The surface covered by this nanobody lay mainly along one helix of a SPOR domain-containing protein from a Schekmanbacteria bacterium. It extended over the neighboring strand and loop and to the end of a second helix, mixing hydrophobic side chains with lysines and arginines. All structures and binding effects described here were computed, and none was measured.

Target sequence: MKYTVEAGFFKNEKFAKSQMEMLIRKGFDARVDKIKENRKWFFSVRIGSFESEKDAVEILEKLRIDVRLKGKIVKI

Starting nanobody: EVQLVESGGGLVQAGGSLRLSCVASGILSINAVLAWYRQPPGNERDWVATIQKEDTEYADSVKGRFTVSRDNAKNTLYLQMNSLEPEDTATYYCWDMTDNIWGQGTLVTVSS

Predicted starting complex, target first:
Amino acid sequence: MKYTVEAGFFKNEKFAKSQMEMLIRKGFDARVDKIKENRKWFFSVRIGSFESEKDAVEILEKLRIDVRLKGKIVKI
Amino acid sequence: EVQLVESGGGLVQAGGSLRLSCVASGILSINAVLAWYRQPPGNERDWVATIQKEDTEYADSVKGRFTVSRDNAKNTLYLQMNSLEPEDTATYYCWDMTDNIWGQGTLVTVSS
């Protein structure tokens, strides 16, 4: 079971990409994952892929400190 | 250094309206992606709305009640809040997502 950190969730892909680019400039391993829900596409801004929840928690804390976003851990 | 300063918060009765302003002290790019977040008491910051030029997106909880807009001549971001509910009580922050610049916040209290 793997974990990731979700920093944002948008309907507009360009907003997700803008947040991703800012996070990359801050040194995060950010990406945008395309999620289909209720026949609509959404865009999740995600950071890394971790085997342990502890590693994801460390990134979540760094996100809160460096960017002041709460984020959340998502199982993948 | 660009600074963002929010204003317009206060005490309002449920069903009422407020307009928040966020004034930038320096030049914001016309292409900047700007947002409003809010932090309810004892909680973390939640996304409210995002704007870039004419493109907007809103959290489901505020859609239809809140409107984000920008006046480039005044270097100001606005949040028009209508049909306010007690659950809207929070400190509201503006954020330049592109450059990761936060304002200091303005408190909105909605009484029942």
């Amino acid at each position: 079971m793997k974990y990731t950190v979700e920093a944002g969730f948008f309907k507009n892909e360009k907003f997700a990409k803008s947040q991703m680019e800012m996070l990359i400039r801050k040194g995060f391993d950010a990406r945008v994952d395309k999620i289909k829900e209720n026949r609509k596409w959404f865009f999740s801004v995600r950071i890394g892929s971790f085997e342990s929840e502890k590693d994801a928690v460390e990134i979540l804390e760094k996100l809160r400190i460096d960017v002041r976003l709460k984020g959340k851990i998502v199982k993948i | 250094e660009v600074q963002l300063v929010e204003s317009g918060g206060g005490l309002v009765q449920a069903g009422g309206s407020l307009r928040l302003s966020c004034v930038a002290s320096g030049i914001l790019s016309i292409n900047a992606v700007l947002a409003w977040y809010r932090q309810p008491p004892g909680n973390e910051r939640d996304w409210v709305a995002t704007i870039q030029k004419e493109d907007t997106e809103y959290a489901d909880s505020v859609k239809g009640r809140f409107t984000v807009s920008r006046d480039n001549a005044k270097n100001t971001l606005y949040l028009q809040m209508n049909s306010l509910e007690p659950e809207d009580t929070a400190t509201y922050y503006c954020w330049d997502m592109t450059d990761n610049i936060w304002g200091q916040g303005t408190l909105v209290t909605v009484s029942s």

Residues are numbered sequentially along each chain, not by an antibody scheme. Each candidate carried substitutions in the incumbent, the best nanobody so far.

The first candidate combined V33->F in CDR1 with T50->E in CDR2. The valine had rested on target S18 and the threonine on target F15. Predicted binding was far worse than the incumbent's, and no reliable pose emerged. Added bulk, or a charge beside an aromatic ring, may have been hard to accommodate.

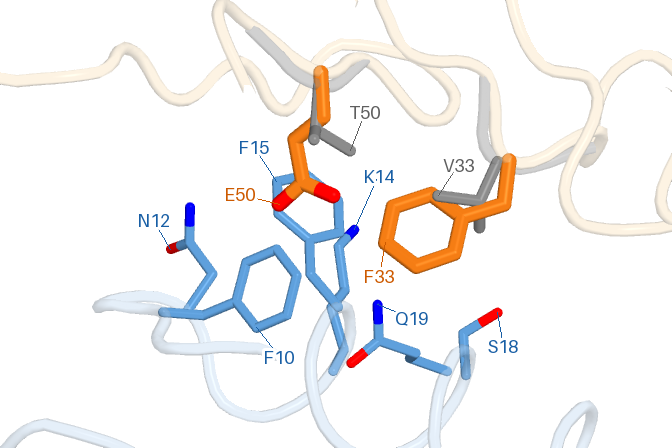
V33->F and T50->E overlaid on the incumbent's pose near target F15 and S18, with old side chains gray, new ones orange and target residues blue. Throughout, dashed lines are the polar contacts of just the one model drawn; the description keeps to bonds found in a majority of the models.

Next came D55->E in CDR2 and N100->L in CDR3. D55 had touched target K14 and F15, forming a salt bridge with the lysine, while N100 lay against target M22, K26 and V67. Computed affinity decreased sharply. With no dependable pose, it was unclear whether the longer acid or the leucine was responsible.

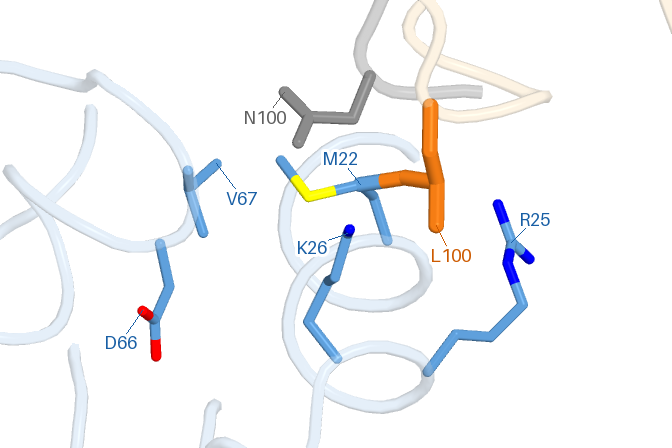
N100->L beside target M22, K26 and V67.

D55->Y and N100->W revisited those positions, joined by E57->D. In CDR2, E57 had lain across target F10, K11 and F15 and hydrogen-bonded to the backbone of K11 and N12. Modelled binding was greatly diminished, and the placement was uncertain. Losing a salt bridge, shortening a hydrogen-bonding arm and adding two large rings were all possible costs.

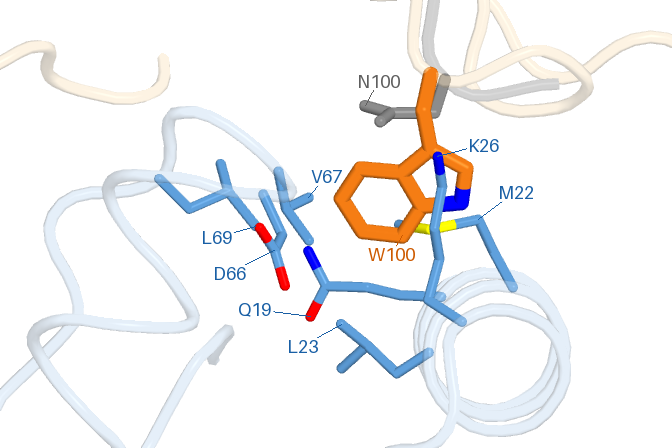
N100->W overlaid on the incumbent's pose near target M22, K26 and V67.

The following candidate changed three consecutive residues with D55->Q, T56->V and E57->D. Between the two acids that held target K11 to F15, T56 had only grazed F15. This variant was predicted to be a much weaker binder and had no convincing pose. Even conservative changes might have upset contacts that depended on charge and reach.

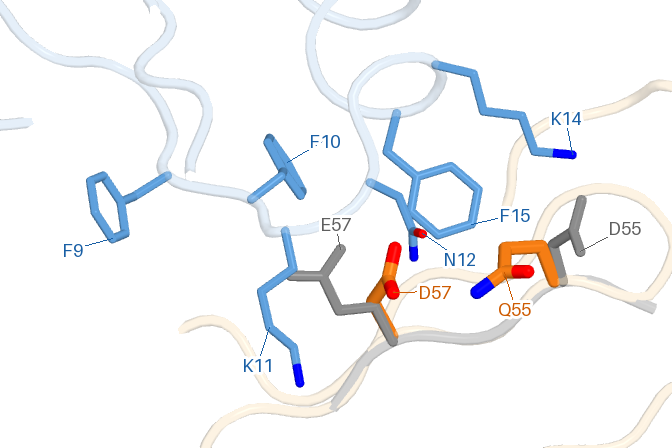
D55->Q and E57->D overlaid on the incumbent's pose near target K11, N12, K14 and F15.

In CDR3, W95->K and N100->E replaced two residues touching target M22, with the tryptophan also reaching L69. With these installed, the nanobody was expected to be a far inferior binder. No trustworthy complex resulted, perhaps because lysine put a charge against hydrophobic side chains.

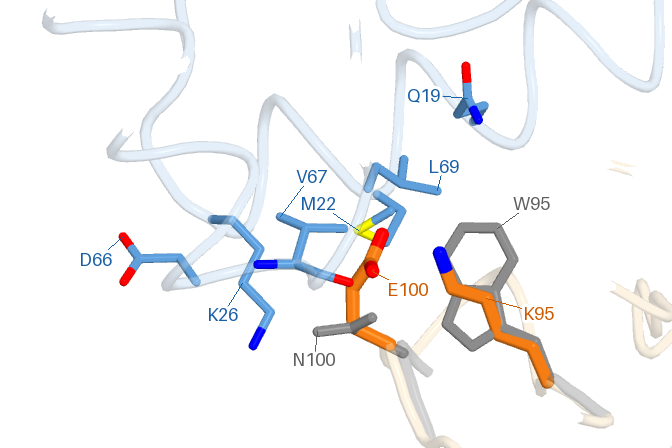
W95->K and N100->E overlaid on the incumbent's pose near target M22, K26 and L69.

W95->F exchanged the same tryptophan for a smaller ring, alongside T98->N, where the binder's backbone had hydrogen-bonded to target R25. Predicted binding was better than the incumbent's, and both substitutions were carried forward. F95 only brushed M22, N98 kept the backbone bond, and binder V33 gained contact with target F15. The smaller ring may have let the nanobody settle differently, although neither change was tested alone.

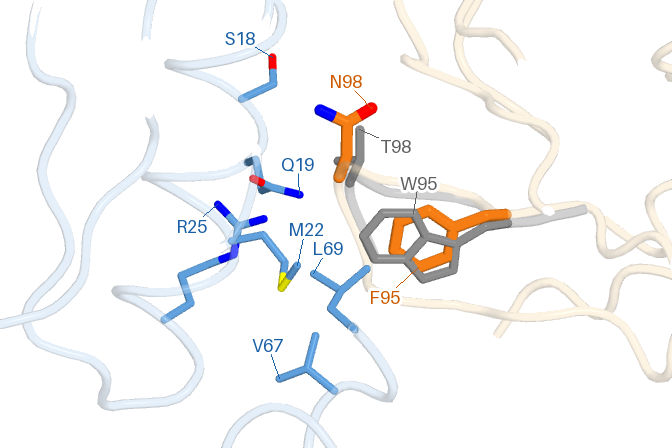
W95->F and T98->N near target M22, R25 and L69.

N100->E returned, now with I30->S in CDR1. The asparagine had touched target M22, K26 and V67, while I30 had no persistent contact. Computed affinity increased, making this the incumbent. E100 kept M22 and V67 and formed a salt bridge with K26, while binder M97 lost target F10. The charge pairing was a plausible benefit, though S30, still without steady contact, could have helped indirectly.

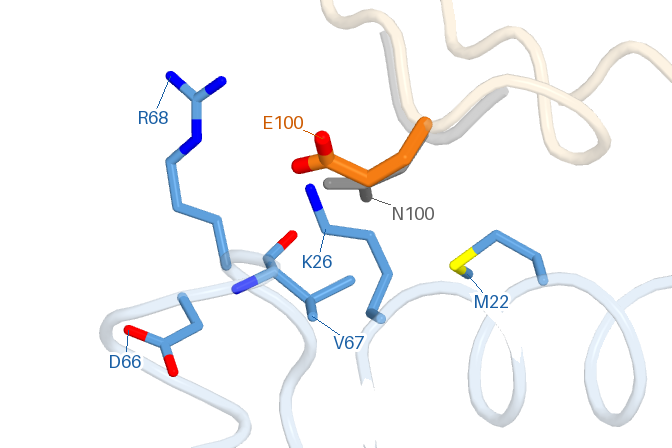
N100->E beside target M22, K26 and V67.

T50->F, T56->M and N98->F enlarged two residues bordering target F15 and the one whose backbone bonded to target R25. Modelled binding was severely diminished. No pose could be trusted, so crowding around F15 remained only a possibility.

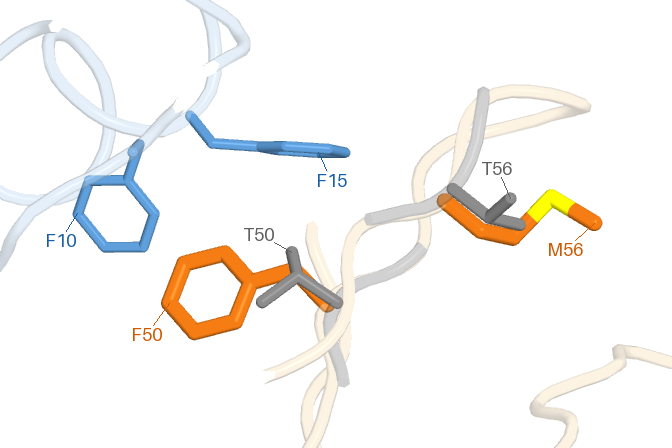
T50->F and T56->M near target F10 and F15.

T50->M was then paired with Q52->F. Both CDR2 residues had touched target F15, and Q52 had also rested on and hydrogen-bonded to K14. The variant was predicted to bind far more weakly. M50 reached target F10, but F52 lacked the hydrogen bond. Binder M97 and E100 gained bonds to target R25, while binder W102 lost its hold on target V67 and R68. Extra bulk in CDR2 may have shifted the whole nanobody.

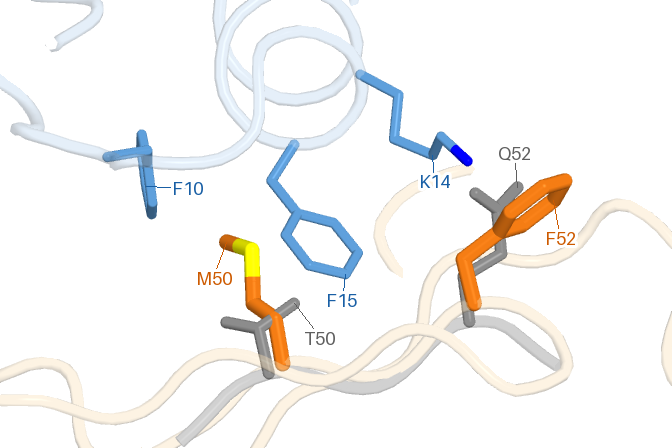
T50->M and Q52->F near target F10, K14 and F15.

I51->V and E57->D each removed one carbon. I51 had skimmed target F15, whereas E57 had spanned F10 to F15 with two backbone partners. The result was expected to be a much poorer binder. V51 behaved like its predecessor, but D57 lost target F10 and the bond to N12, suggesting that the right charge needed sufficient reach.

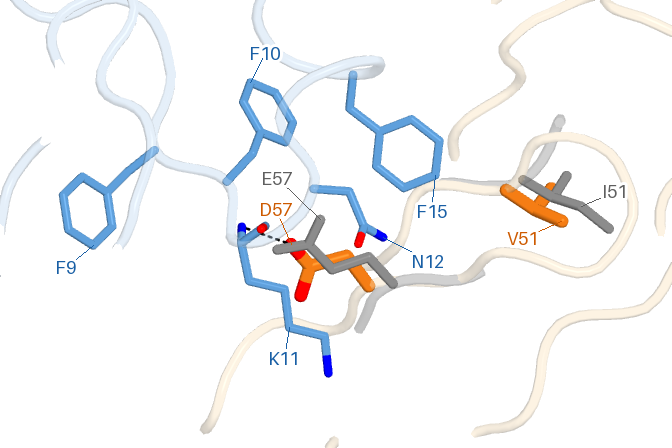
I51->V and E57->D near target F10, K11, N12 and F15.

V33->A and M97->I altered the residues facing the middle of the helix, at target F15 and S18 for the valine and S18 and Q19 for the methionine. Predicted binding was far worse. I97 kept both contacts, but A33 scarcely reached S18, and binder Q52 lost its bond to target K14. Alanine may have left the helix poorly supported.

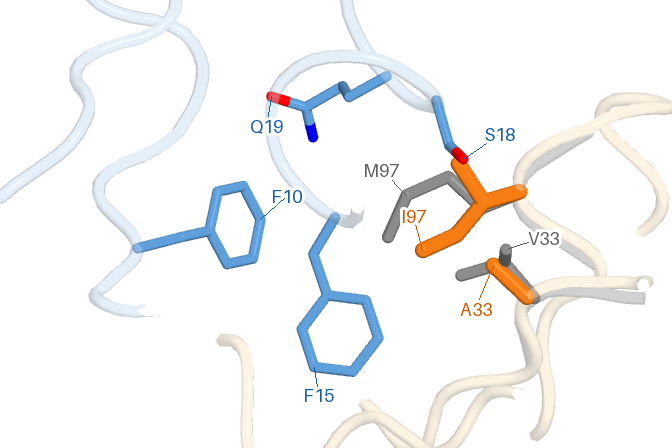
V33->A and M97->I near target F15, S18 and Q19.

T50->W and E57->V replaced two neighbors of target F15, including the acid bonded to the target's loop. Computed affinity fell steeply, leaving no credible pose. Valine's side chain could not make those bonds, and tryptophan may have been too large.

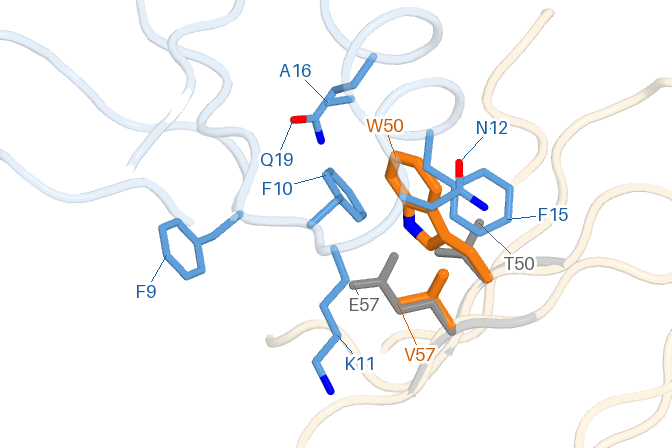
T50->W and E57->V overlaid on the incumbent's pose near target F10, K11, N12 and F15.

V33->I, Q52->I and E57->M changed three residues around target F15, two of which had supplied hydrogen bonds. Modelled binding was greatly reduced, and the orientation was unresolved. Hydrophobic packing may have been a poor substitute for polar contacts here.

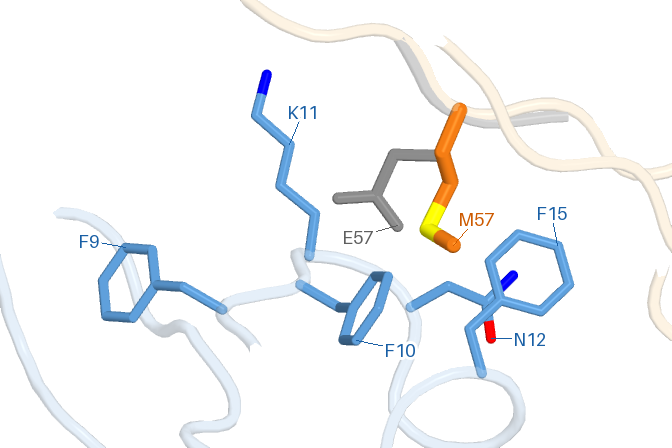
E57->M overlaid on the incumbent's pose near target K11, N12 and F15.

Another candidate carried T56->Y, E57->G and E100->Y, at a residue grazing target F15, the acid on the target's loop and the acid paired with target K26. It was predicted to be a far weaker binder. It had no reliable pose, possibly because both acids were removed together.

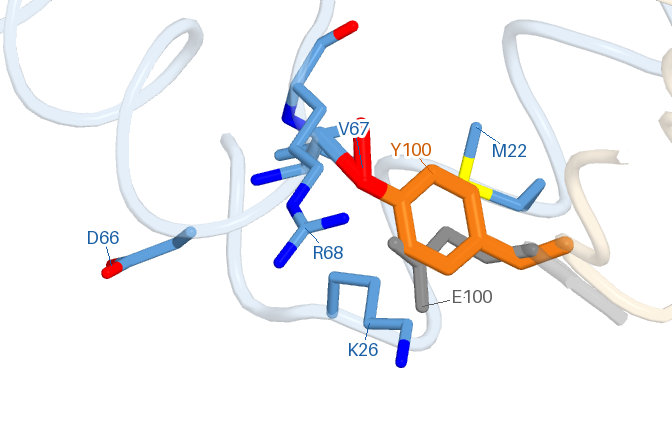
E100->Y beside target M22, K26 and V67.

Q52->G, D99->N and E100->G followed. Q52 had bonded to target K14, D99 in CDR3 had brushed target R25, and E100 had paired with target K26. The nanobody was expected to be a superior binder and became the incumbent. All three new residues touched the target only lightly. Binder D55 left target K14 and gained a hydrogen bond to N12, while binder M97 traded target S18 for F10. Smaller side chains may have allowed a better fit, but the contacts did not clearly explain the gain.

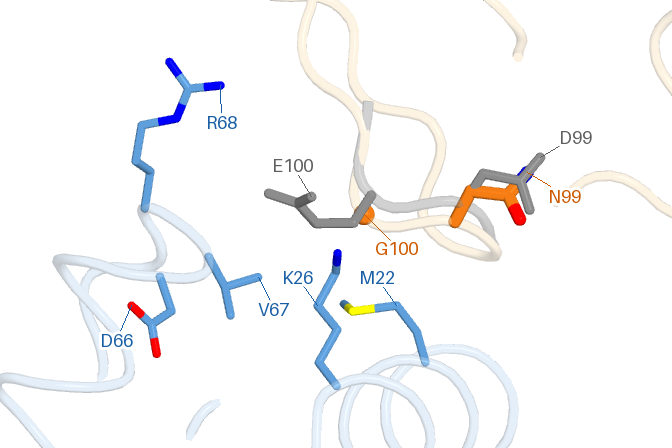
D99->N and E100->G near target M22, K26 and V67.

E57->L and F95->N replaced the acid on the target's loop and the ring against target M22. Predicted binding was much worse. L57 touched K11 and F15 without hydrogen bonds, N95 had no lasting contact, and binder W47 and M97 lost target F10 and Q19, respectively. Swapping polar and hydrophobic character probably suited neither site.

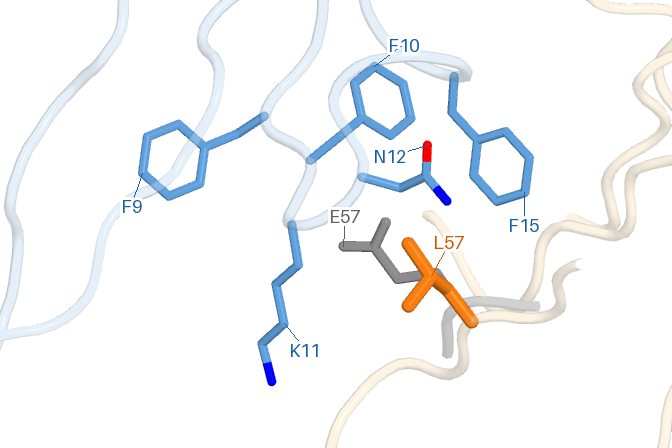
E57->L beside target F10, K11, N12 and F15.

D55->Y and N98->I changed residues hydrogen-bonded to target N12 and R25, respectively. Computed affinity decreased. I98 preserved the bond, which came from its backbone, whereas Y55 touched N12 and F15 without one. That loss was a likely cost, and binder V33 also left target S18.

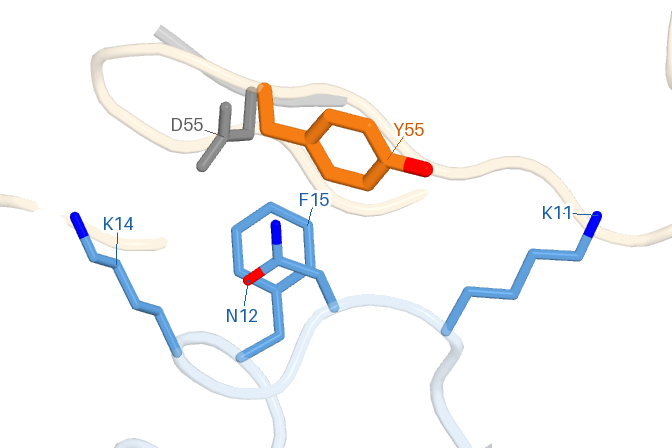
D55->Y beside target N12 and F15.

F95->W and N99->D restored two starting residues, replacing a ring on target M22 and an amide skimming M22, R25 and K26. Modelled binding was sharply diminished. W95 regained target L69 and D99 remained peripheral, but binder W47 lost target F10. The larger ring may have won one contact at the expense of the overall fit.

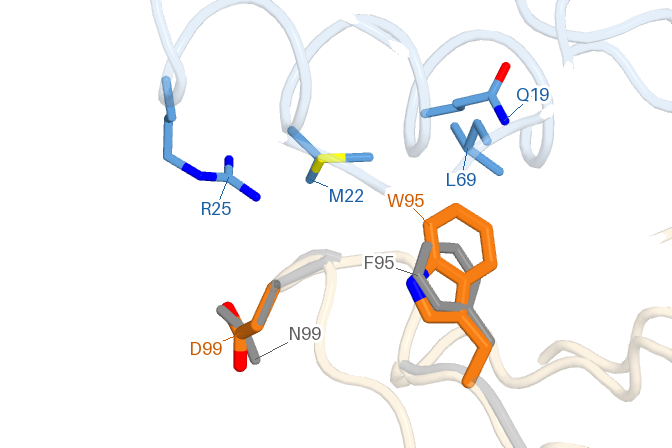
F95->W and N99->D near target M22, R25 and L69.

The best design therefore carried I30->S, Q52->G, W95->F, T98->N, D99->N and N100->G. It was predicted to bind far better than the starting nanobody, with a confidently modelled interface.

Final nanobody: EVQLVESGGGLVQAGGSLRLSCVASGILSSNAVLAWYRQPPGNERDWVATIGKEDTEYADSVKGRFTVSRDNAKNTLYLQMNSLEPEDTATYYCFDMNNGIWGQGTLVTVSS

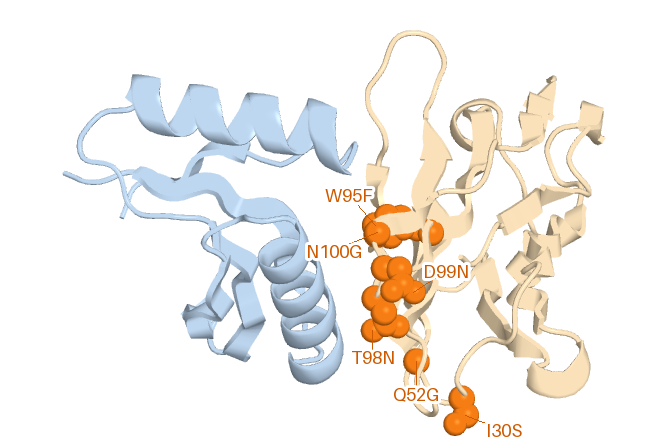
The final complex, with the target pale blue, the binder pale orange and side chains differing from the start shown as orange spheres.

The predictions favored modest side chains at binder V33 and T50 against target F15, a long acid at E57 reaching the backbone of target K11 and N12, and D55 bonding to N12. In CDR3 they favored phenylalanine at 95 against target M22, with M97 on target F10 and Q19 and the backbone of 98 bonded to target R25. Glycine was accommodated at 52 and 100, so the target's lysines did not all need partners.

The unvaried framework supplied the rest. Binder W47, Y37 and W102 covered target F10, L69 and R68, and binder E44 and D46 paired with target R64 and K70. Because substitutions always came in groups, individual preferences remained inferences. The patterns to avoid, as predicted, were enlarging position 50, shortening or neutralizing E57, replacing D55, and putting a polar or charged residue at 95.